The target is a peptidase M23 domain-containing protein from Scardovia wiggsiae.

Target sequence: MVPSAACAAPSCTAEYGWPVKGYSGSSPEIIQRFKAPTKPWLSGHRGVDIRAEPGTLLYAPSDGIISFAGVVAGKNVVSITHSKGRISTFEPAQTGLAVKTHVKKGQEIGWVEGGSDHCRDICVQWGIKTGEKSYLDPEILVSRKTVVLKPVDGG

Starting binder: GYIESEASDNFVNLSYEPNQARIERDEDDNYELLVKFDGEHFIFELTREQGELIWDIMLAIYEALQ

Structure prediction before any mutation:
């Protein structure tokens, strides 16, 4: 099925969208950006913190399957497993959807609520885990500056 | 400075804050390069030749860091 005339804007055709709606169609406010550790003993920041109050609705960033919903070390976490081995996590978050529910990009999946180790009442953290210890900066996936590399040839 | 690195059969990831480069390949050898550089975010869709070259370079860097 070829996507078509329903939406022509680049953000509508991107594989990922923001899980929180911004003001008046803009991007949501980022309180703290992704930061890979600068030293081996530091943890860095493995996602982006998006301004959100308790009750703020959450939307699936991309197609996937709800793969976790529960409490981990006092933190309320919802996870969606996407294609290419990418796993979105949201903290603090709750969902009324059962684990293994299929969701589509932009589908309402839950809301901001519950325990968190740093997003107390002012944000939700969105992380994208891509390996045992690898995380991808979510802004790369939503910003979508698609570039086709041209070969360098002698002319 | 500290380069955080990880590699598997289908990706190589190199992060040197504030920048990140991650090359991915699928089962059909289609390659995509994801880059965070100087506050900007890029997805490069690569030909197979471009992908193989960049993959080899990034993997060599990864191996040198081990």
């Amino acid at each position: 099925m070829v996507p078509s005339a329903a939406c022509a804007a680049p953000s509508c055709t991107a594989e990922y969208g923001w899980p929180v709606k911004g003001y008046s169609g803009s991007s949501p406010e980022i309180i703290q950006r992704f930061k890979a550790p600068t030293k081996p003993w530091l943890s860095g920041h493995r996602g982006v913190d998006i301004r959100a109050e308790p009750g703020t609705l959450l939307y699936a960033p991309s197609d996937g399957i709800i793969s976790f919903a529960g409490v981990v070390a006092g933190k309320n976490v919802v996870s969606i497993t996407h294609s290419k081995g990418r796993i979105s996590t949201f903290e603090p978050a709750q969902t009324g959807l059962a684990v293994k529910t299929h969701v589509k990009k932009g589908q309402e999946i839950g809301w901001v609520e519950g325990g968190s180790d740093h997003c107390r009442d002012i944000c939700v953290q969105w992380g994208i885990k891509t390996g045992e210890k690898s995380y991808l900066d979510p802004e790369i996936l939503v910003s979508r500056k698609t570039v086709v590399l041209k070969p360098v040839d002698g002319g | 400075g500290y380069i955080e690195s990880e590699a598997s059969d289908n990706f190589v990831n190199l992060s040197y804050e504030p920048n990140q480069a991650r090359i991915e390949r699928d089962e059909d050898d289609n390659y995509e390069l994801l880059v965070k550089f100087d506050g900007e975010h890029f997805i490069f869709e690569l030909t197979r030749e471009q992908g193989e070259l960049i993959w080899d370079i990034m993997l060599a860097i990864y191996e040198a860091l081990q």

Nothing here was measured: all structures and binding effects are computational predictions.

The first trial changed the binder's glutamate 4 to arginine. This first-strand glutamate had rested against the target's Pro37 and formed a salt bridge with its Arg46. Predicted binding was weaker, so the starting design remained the incumbent. The variant could not be placed reliably on the target, but a positive charge facing Arg46 would plausibly turn attraction into repulsion.

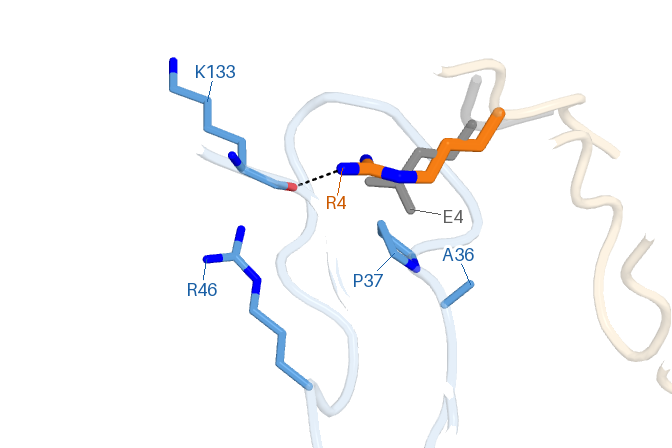
Glutamate 4 to arginine, with the old side chain in gray, the new one in orange, and target residues Ala36, Pro37, Arg46 and Lys133 in blue. Here and below, any dashes link polar atoms that lie close in one sampled model; the discussion ignores those that don't recur across predictions.

Next came asparagine 13 to threonine, in the second strand, where the asparagine only grazed target Ser134. The mutation was expected to hurt and was dropped. No dependable model of the complex emerged, and such a marginal contact does not explain the loss.

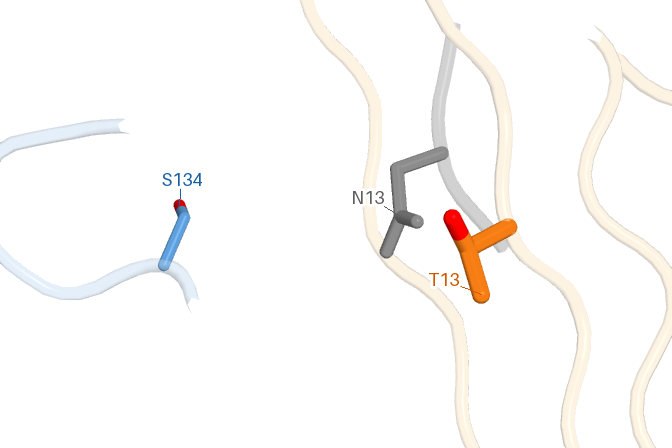
Asparagine 13 to threonine, beside target Ser134.

The third trial changed glutamate 45 to lysine. In the fifth strand, Glu45 had touched target Thr146 and paired its backbone with Val147. Predicted affinity was about the same, and glutamate stayed. Lysine kept those interactions and added contact with target Val148 and a backbone hydrogen bond to Leu149, while binder His41 lost target Ser143. Backbone pairing probably mattered more here than charge.

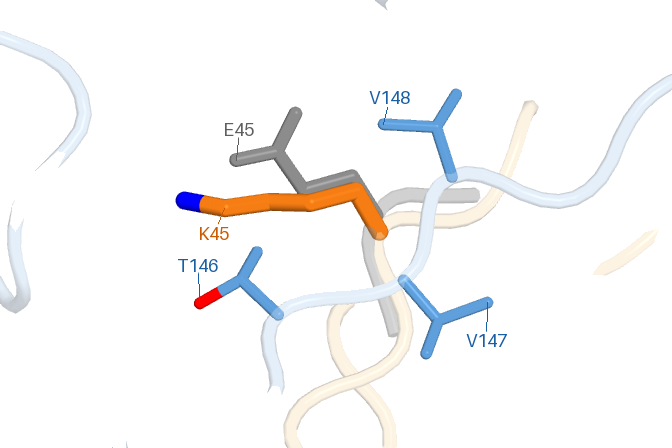
Glutamate 45 to lysine, alongside target Thr146, Val147 and Val148.

In the fourth strand, glutamate 32 to glycine replaced a residue that formed salt bridges with target Lys84 and Arg86. It came out behind in the prediction. Its bound position was uncertain, leaving two reasonable explanations: the charge pairing was gone, and glycine tends to destabilize strands.

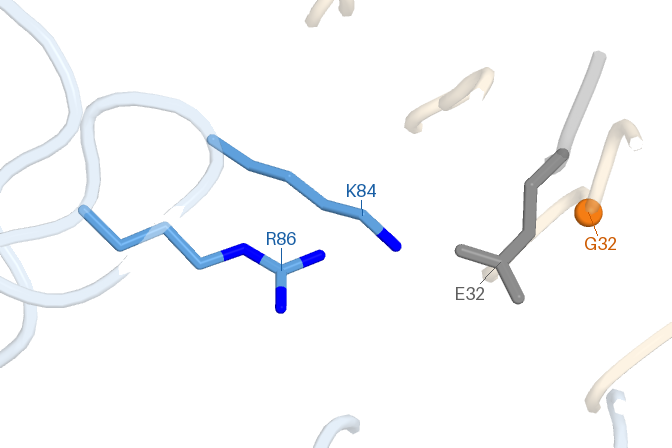
Glutamate 32 to glycine, near target Lys84 and Arg86.

Glutamate 17 to glycine altered a loop residue that lay against target Lys35 and Thr38 and hydrogen-bonded to the backbone of Ala36. Predicted binding was stronger, and this became the incumbent. Gly17 bonded to Ala36 through its own backbone, suggesting that a small, flexible residue let the loop settle more comfortably. Elsewhere, binder Asn13, Gln20 and Ile43 gained packing against target Ser134, Leu136 and Ile140, respectively, although some contacts disappeared, including binder Glu32's salt bridge to target Arg86.

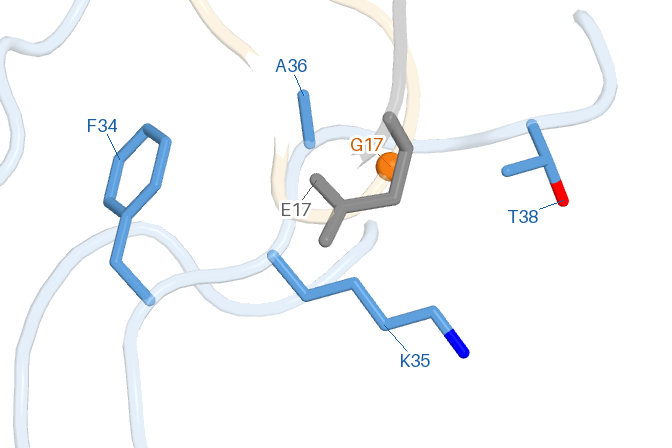
Glutamate 17 to glycine, with target Phe34, Lys35, Ala36 and Thr38.

With Gly17 carried forward, the next trial changed histidine 41 to threonine. This fifth-strand histidine had leaned on target Glu139 and Ile140. Predicted affinity was much lower, and histidine was retained. There was no trustworthy bound structure to inspect, but a short, branched side chain may have been unable to cover the same surface as the ring.

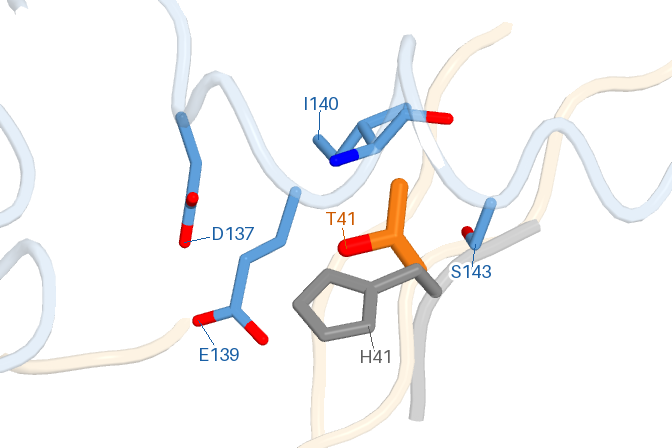
Histidine 41 to threonine, overlaid on the earlier design's pose, with target Asp137, Glu139, Ile140 and Ser143.

Arginine 22 to tyrosine came next, at a third-strand position that touched target Thr130 and hydrogen-bonded to its side chain and backbone. The variant came out ahead in the prediction and took over as incumbent. Tyrosine kept the packing and side-chain bond to Thr130 and also reached target Leu136, so added hydrophobic contact was a likely benefit. Nearby, binder Phe11 gained packing against target Thr130 and Ser134, and binder Asn13 gained a hydrogen bond to that serine.

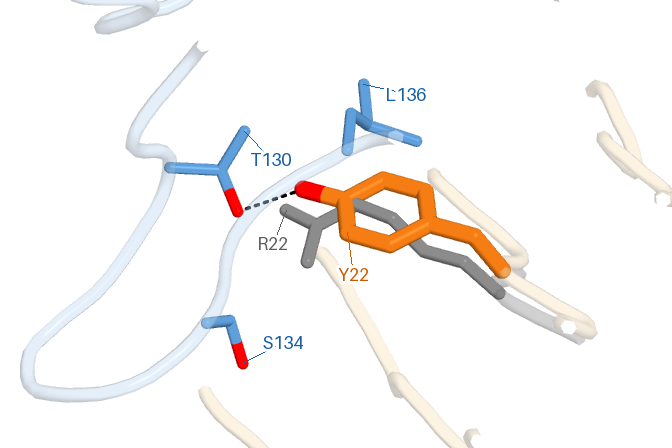
Arginine 22 to tyrosine, among target Thr130, Ser134 and Leu136.

On the design carrying Gly17 and Tyr22, glycine 17 to leucine revisited the loop and its backbone bond to target Ala36. This was expected to hurt badly. Leucine touched Ala36 without making that bond, and binder Tyr2 lost contact with target Pro37, Thr38 and Lys39, although binder Glu32 regained target Arg86. Since glutamate and leucine both trailed glycine, the loop probably needed either very little bulk or a backbone shape that glycine adopts easily.

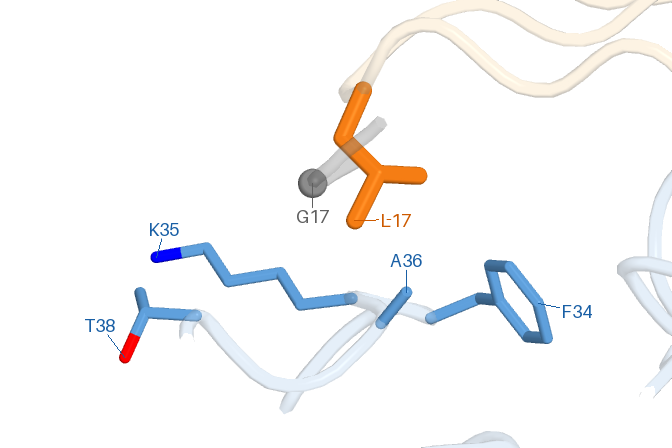
Glycine 17 to leucine, with target Phe34, Lys35, Ala36 and Thr38.

The ninth trial changed serine 5 to tyrosine, in the first strand, where the serine's backbone hydrogen-bonded to target Lys133. Predicted binding weakened. That bond survived and the ring found no new partner, while binder Tyr16 lost contact with target Thr38. An indirect shift was possible, but the contacts offered no clear cause.

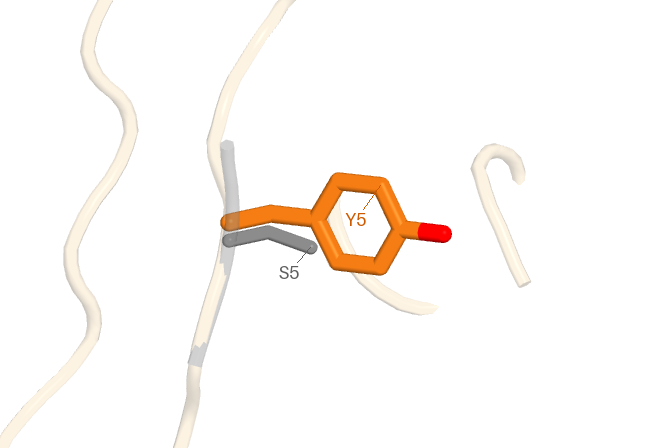
Serine 5 to tyrosine, with no target residue close enough to be drawn.

Isoleucine 43 to phenylalanine changed a fifth-strand residue that nestled against target Ile140 and Arg144 and paired its backbone with Lys145 and Val147. The prediction put it behind the incumbent. Backbone pairing persisted, but the side-chain packing vanished, and a restored salt bridge from binder Glu32 to target Arg86 did not compensate. The rigid ring apparently fitted this spot less well than a compact, branched side chain.

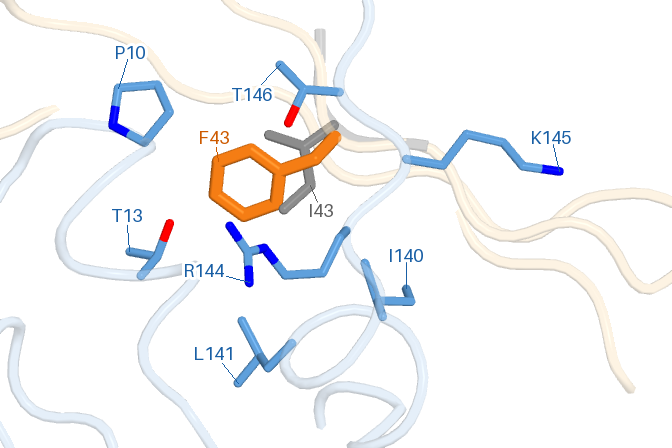
Isoleucine 43 to phenylalanine, with target residues including Ile140, Leu141, Arg144 and Lys145.

The next mutation, leucine 34 to glutamate, sat in the fourth strand, where leucine met target Leu136, Ile140 and Leu141. Predicted binding was far weaker. The complex could not be modelled with confidence, but burying a carboxylate against these hydrophobic side chains would likely cost it its water without supplying a polar partner.

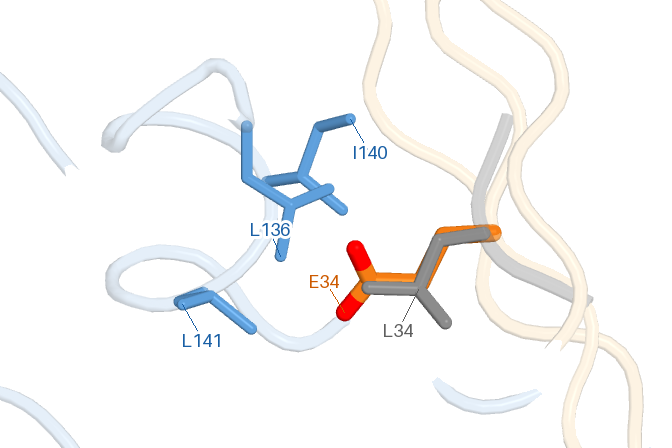
Leucine 34 to glutamate, superimposed on the earlier design's pose, facing target Leu136, Ile140 and Leu141.

Near the binder's N terminus, tyrosine 2 to glutamate replaced a ring lying along target Pro37, Thr38, Lys39 and Pro40. The result was lower predicted affinity. Glutamate made a backbone hydrogen bond with Thr38 but kept packing only against Pro40. Aromatic rings often stack well on prolines, and losing that broad contact was the probable cost.

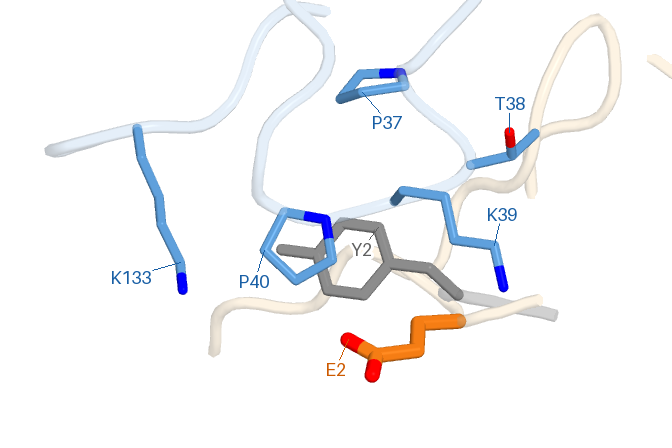
Tyrosine 2 to glutamate, beside target Pro37 through Pro40 and Lys133.

Glutamine 20 to phenylalanine followed. From the third strand, Gln20 had hydrogen-bonded to the backbone of target Tyr135 and Asp137 and touched Leu136. This variant came out far behind in the prediction, with no reliable binding arrangement. Phenylalanine cannot reproduce the amide's hydrogen bonds, and its bulk may also have crowded the target backbone.

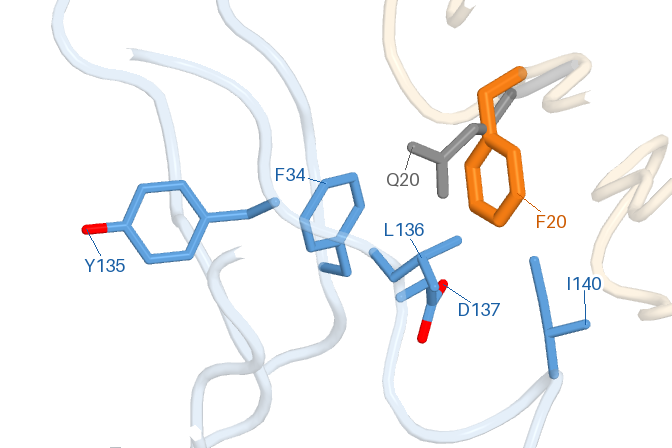
Glutamine 20 to phenylalanine, laid onto the earlier design's pose, with target Phe34, Tyr135, Leu136, Asp137 and Ile140.

Leucine 34 to histidine returned to the binder position facing target Leu136, Ile140 and Leu141. The mutation was expected to hurt considerably, so leucine stayed. How the variant would sit remained unresolved. Together with the glutamate result, this suggested that the patch favored a nonpolar side chain and tolerated even a mostly uncharged polar one poorly.

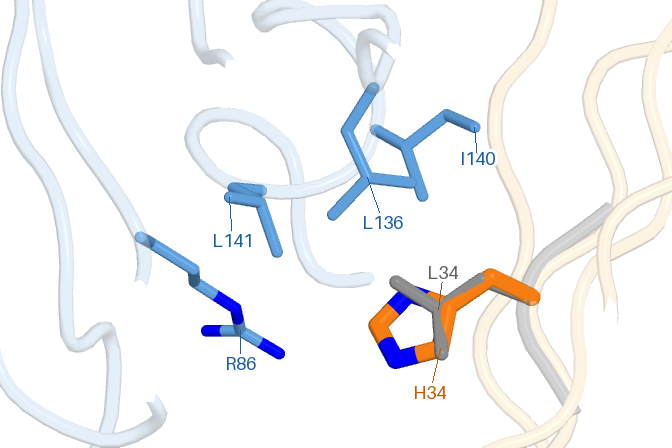
Leucine 34 to histidine, overlaid on the earlier design's pose, with target Arg86, Leu136, Ile140 and Leu141.

Tyrosine 2 to threonine again replaced the ring that covered the target loop from Pro37 to Pro40. Binding was predicted to be weaker. Threonine made a backbone bond with Thr38 but retained none of the packing. Both replacements at this position thus pointed to the value of a broad aromatic surface.

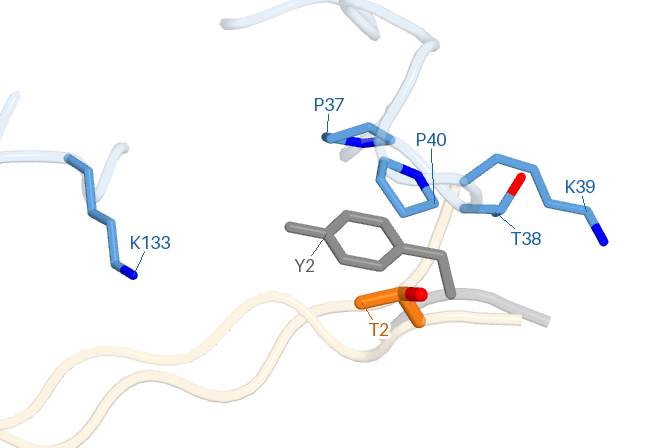
Tyrosine 2 to threonine, beside target Pro37 through Pro40 and Lys133.

The sixteenth trial changed tyrosine 22 to histidine. Tyr22 had hydrogen-bonded to target Thr130 and pressed against both it and Leu136. The two designs came out roughly level in the prediction, and tyrosine was kept. Histidine preserved the packing without the hydrogen bond, while binder Phe11 lost its packing and Asn13 its hydrogen bond with target Ser134. A ring reaching Leu136, which arginine had not touched, seemed more important than these bonds.

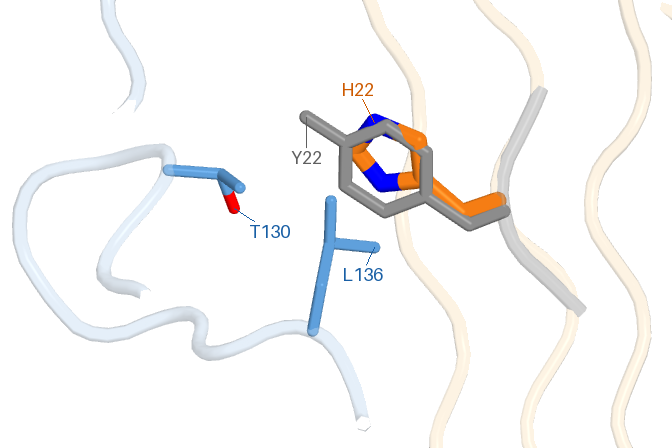
Tyrosine 22 to histidine, next to target Thr130 and Leu136.

Phenylalanine 11 to arginine changed a second-strand residue in contact with target Thr130, Gly131 and Ser134. Predicted affinity was essentially unchanged, leaving the incumbent in place. Arginine still touched Thr130 and bonded to its backbone. Binder Asn13, Glu24 and Glu32 gained interactions, whereas binder Glu6 lost those with target Gly131 and Glu132, so gains and losses may have cancelled.

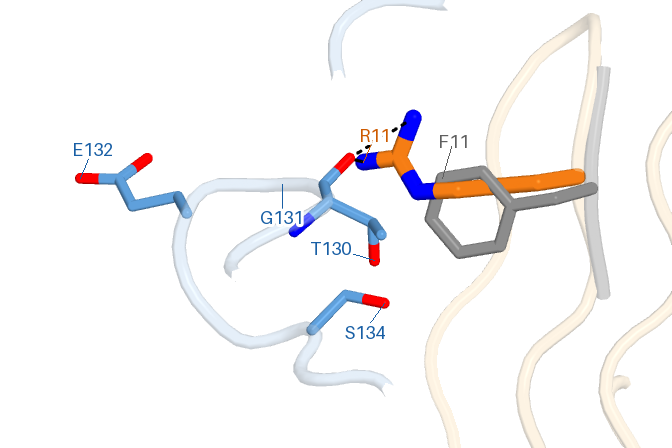
Phenylalanine 11 to arginine, with target Thr130, Gly131, Glu132 and Ser134.

Lysine 36 to serine altered the fourth strand. The lysine had formed a salt bridge with target Asp137, lain against Asp137 and Ile140, and hydrogen-bonded to the backbone of target Phe34. Predicted binding was much stronger, making this the incumbent. Serine hydrogen-bonded to Asp137 and still touched Ile140, and binder His41 gained its own hydrogen bond to Asp137. The smaller residue may have relieved crowding or avoided partly burying a charge, allowing a compact polar network to replace the salt bridge.

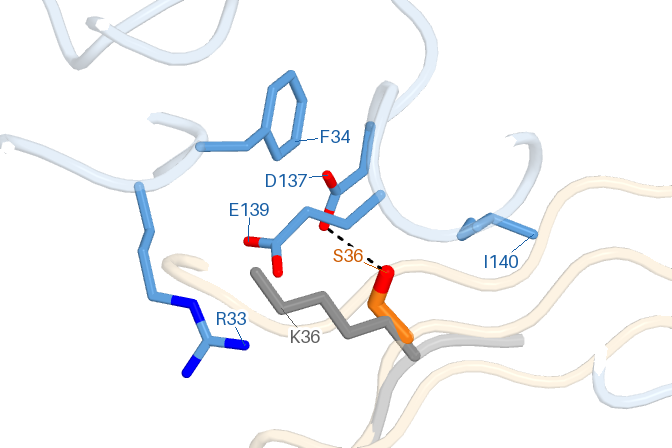
Lysine 36 to serine, among target Arg33, Phe34, Asp137, Glu139 and Ile140.

With Ser36 in place, glutamine 20 to valine replaced a side chain that now touched target Phe34 and Leu136 while bonding to the backbone of Tyr135 and Asp137. Predicted affinity fell, and the mutation was discarded. Valine kept only the Phe34 contact, and binder His41 lost its bond to target Asp137. As with phenylalanine, the likely problem was the missing amide.

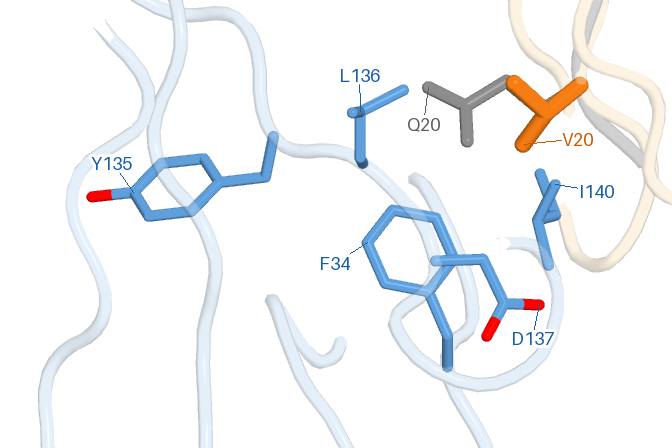
Glutamine 20 to valine, with target Phe34, Tyr135, Leu136, Asp137 and Ile140.

The best design overall combined glutamate 17 to glycine, arginine 22 to tyrosine and lysine 36 to serine. Its predicted binding was far stronger than that of the starting design, and its interface was modelled with confidence.

Final binder: GYIESEASDNFVNLSYGPNQAYIERDEDDNYELLVSFDGEHFIFELTREQGELIWDIMLAIYEALQ

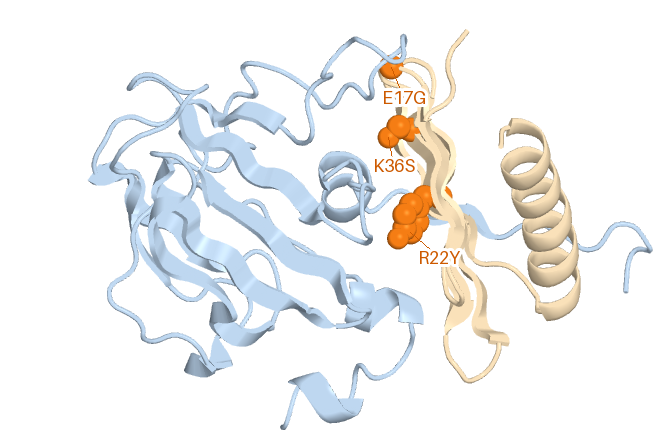
The whole final complex, with the target in pale blue, the binder in pale orange and the side chains that differ from the start as orange spheres.

For this target, the predictions favored a binder whose fifth strand paired with the backbone of target Lys145 and Val147, through binder positions 43 and 45. Beside that pairing, the target's hydrophobic patch around Leu136 and Ile140 was best served by aliphatic residues at binder positions 34 and 43, histidine at 41, and a ring at 22, either tyrosine or histidine. Around target Tyr135 and Asp137, the preference was for well-placed hydrogen bonds from binder Gln20, Ser36 and His41. The target loop from Ala36 to Pro40 favored glycine at binder position 17 and an aromatic side chain at 2, while binder Glu4 and Glu32 supplied acidic partners for target Arg46 and Lys84.

On the binder, the predictions argued against polar residues at 34, hydrophobic replacements at 20, added bulk at 5, 17 or 43, and lysine at 36, despite its salt bridge. They also disfavored threonine at 13 or 41, losing the ring at 2, and giving up the acids at 4 or 32. Positions 11 and 45 each accepted a positively charged residue with little predicted change.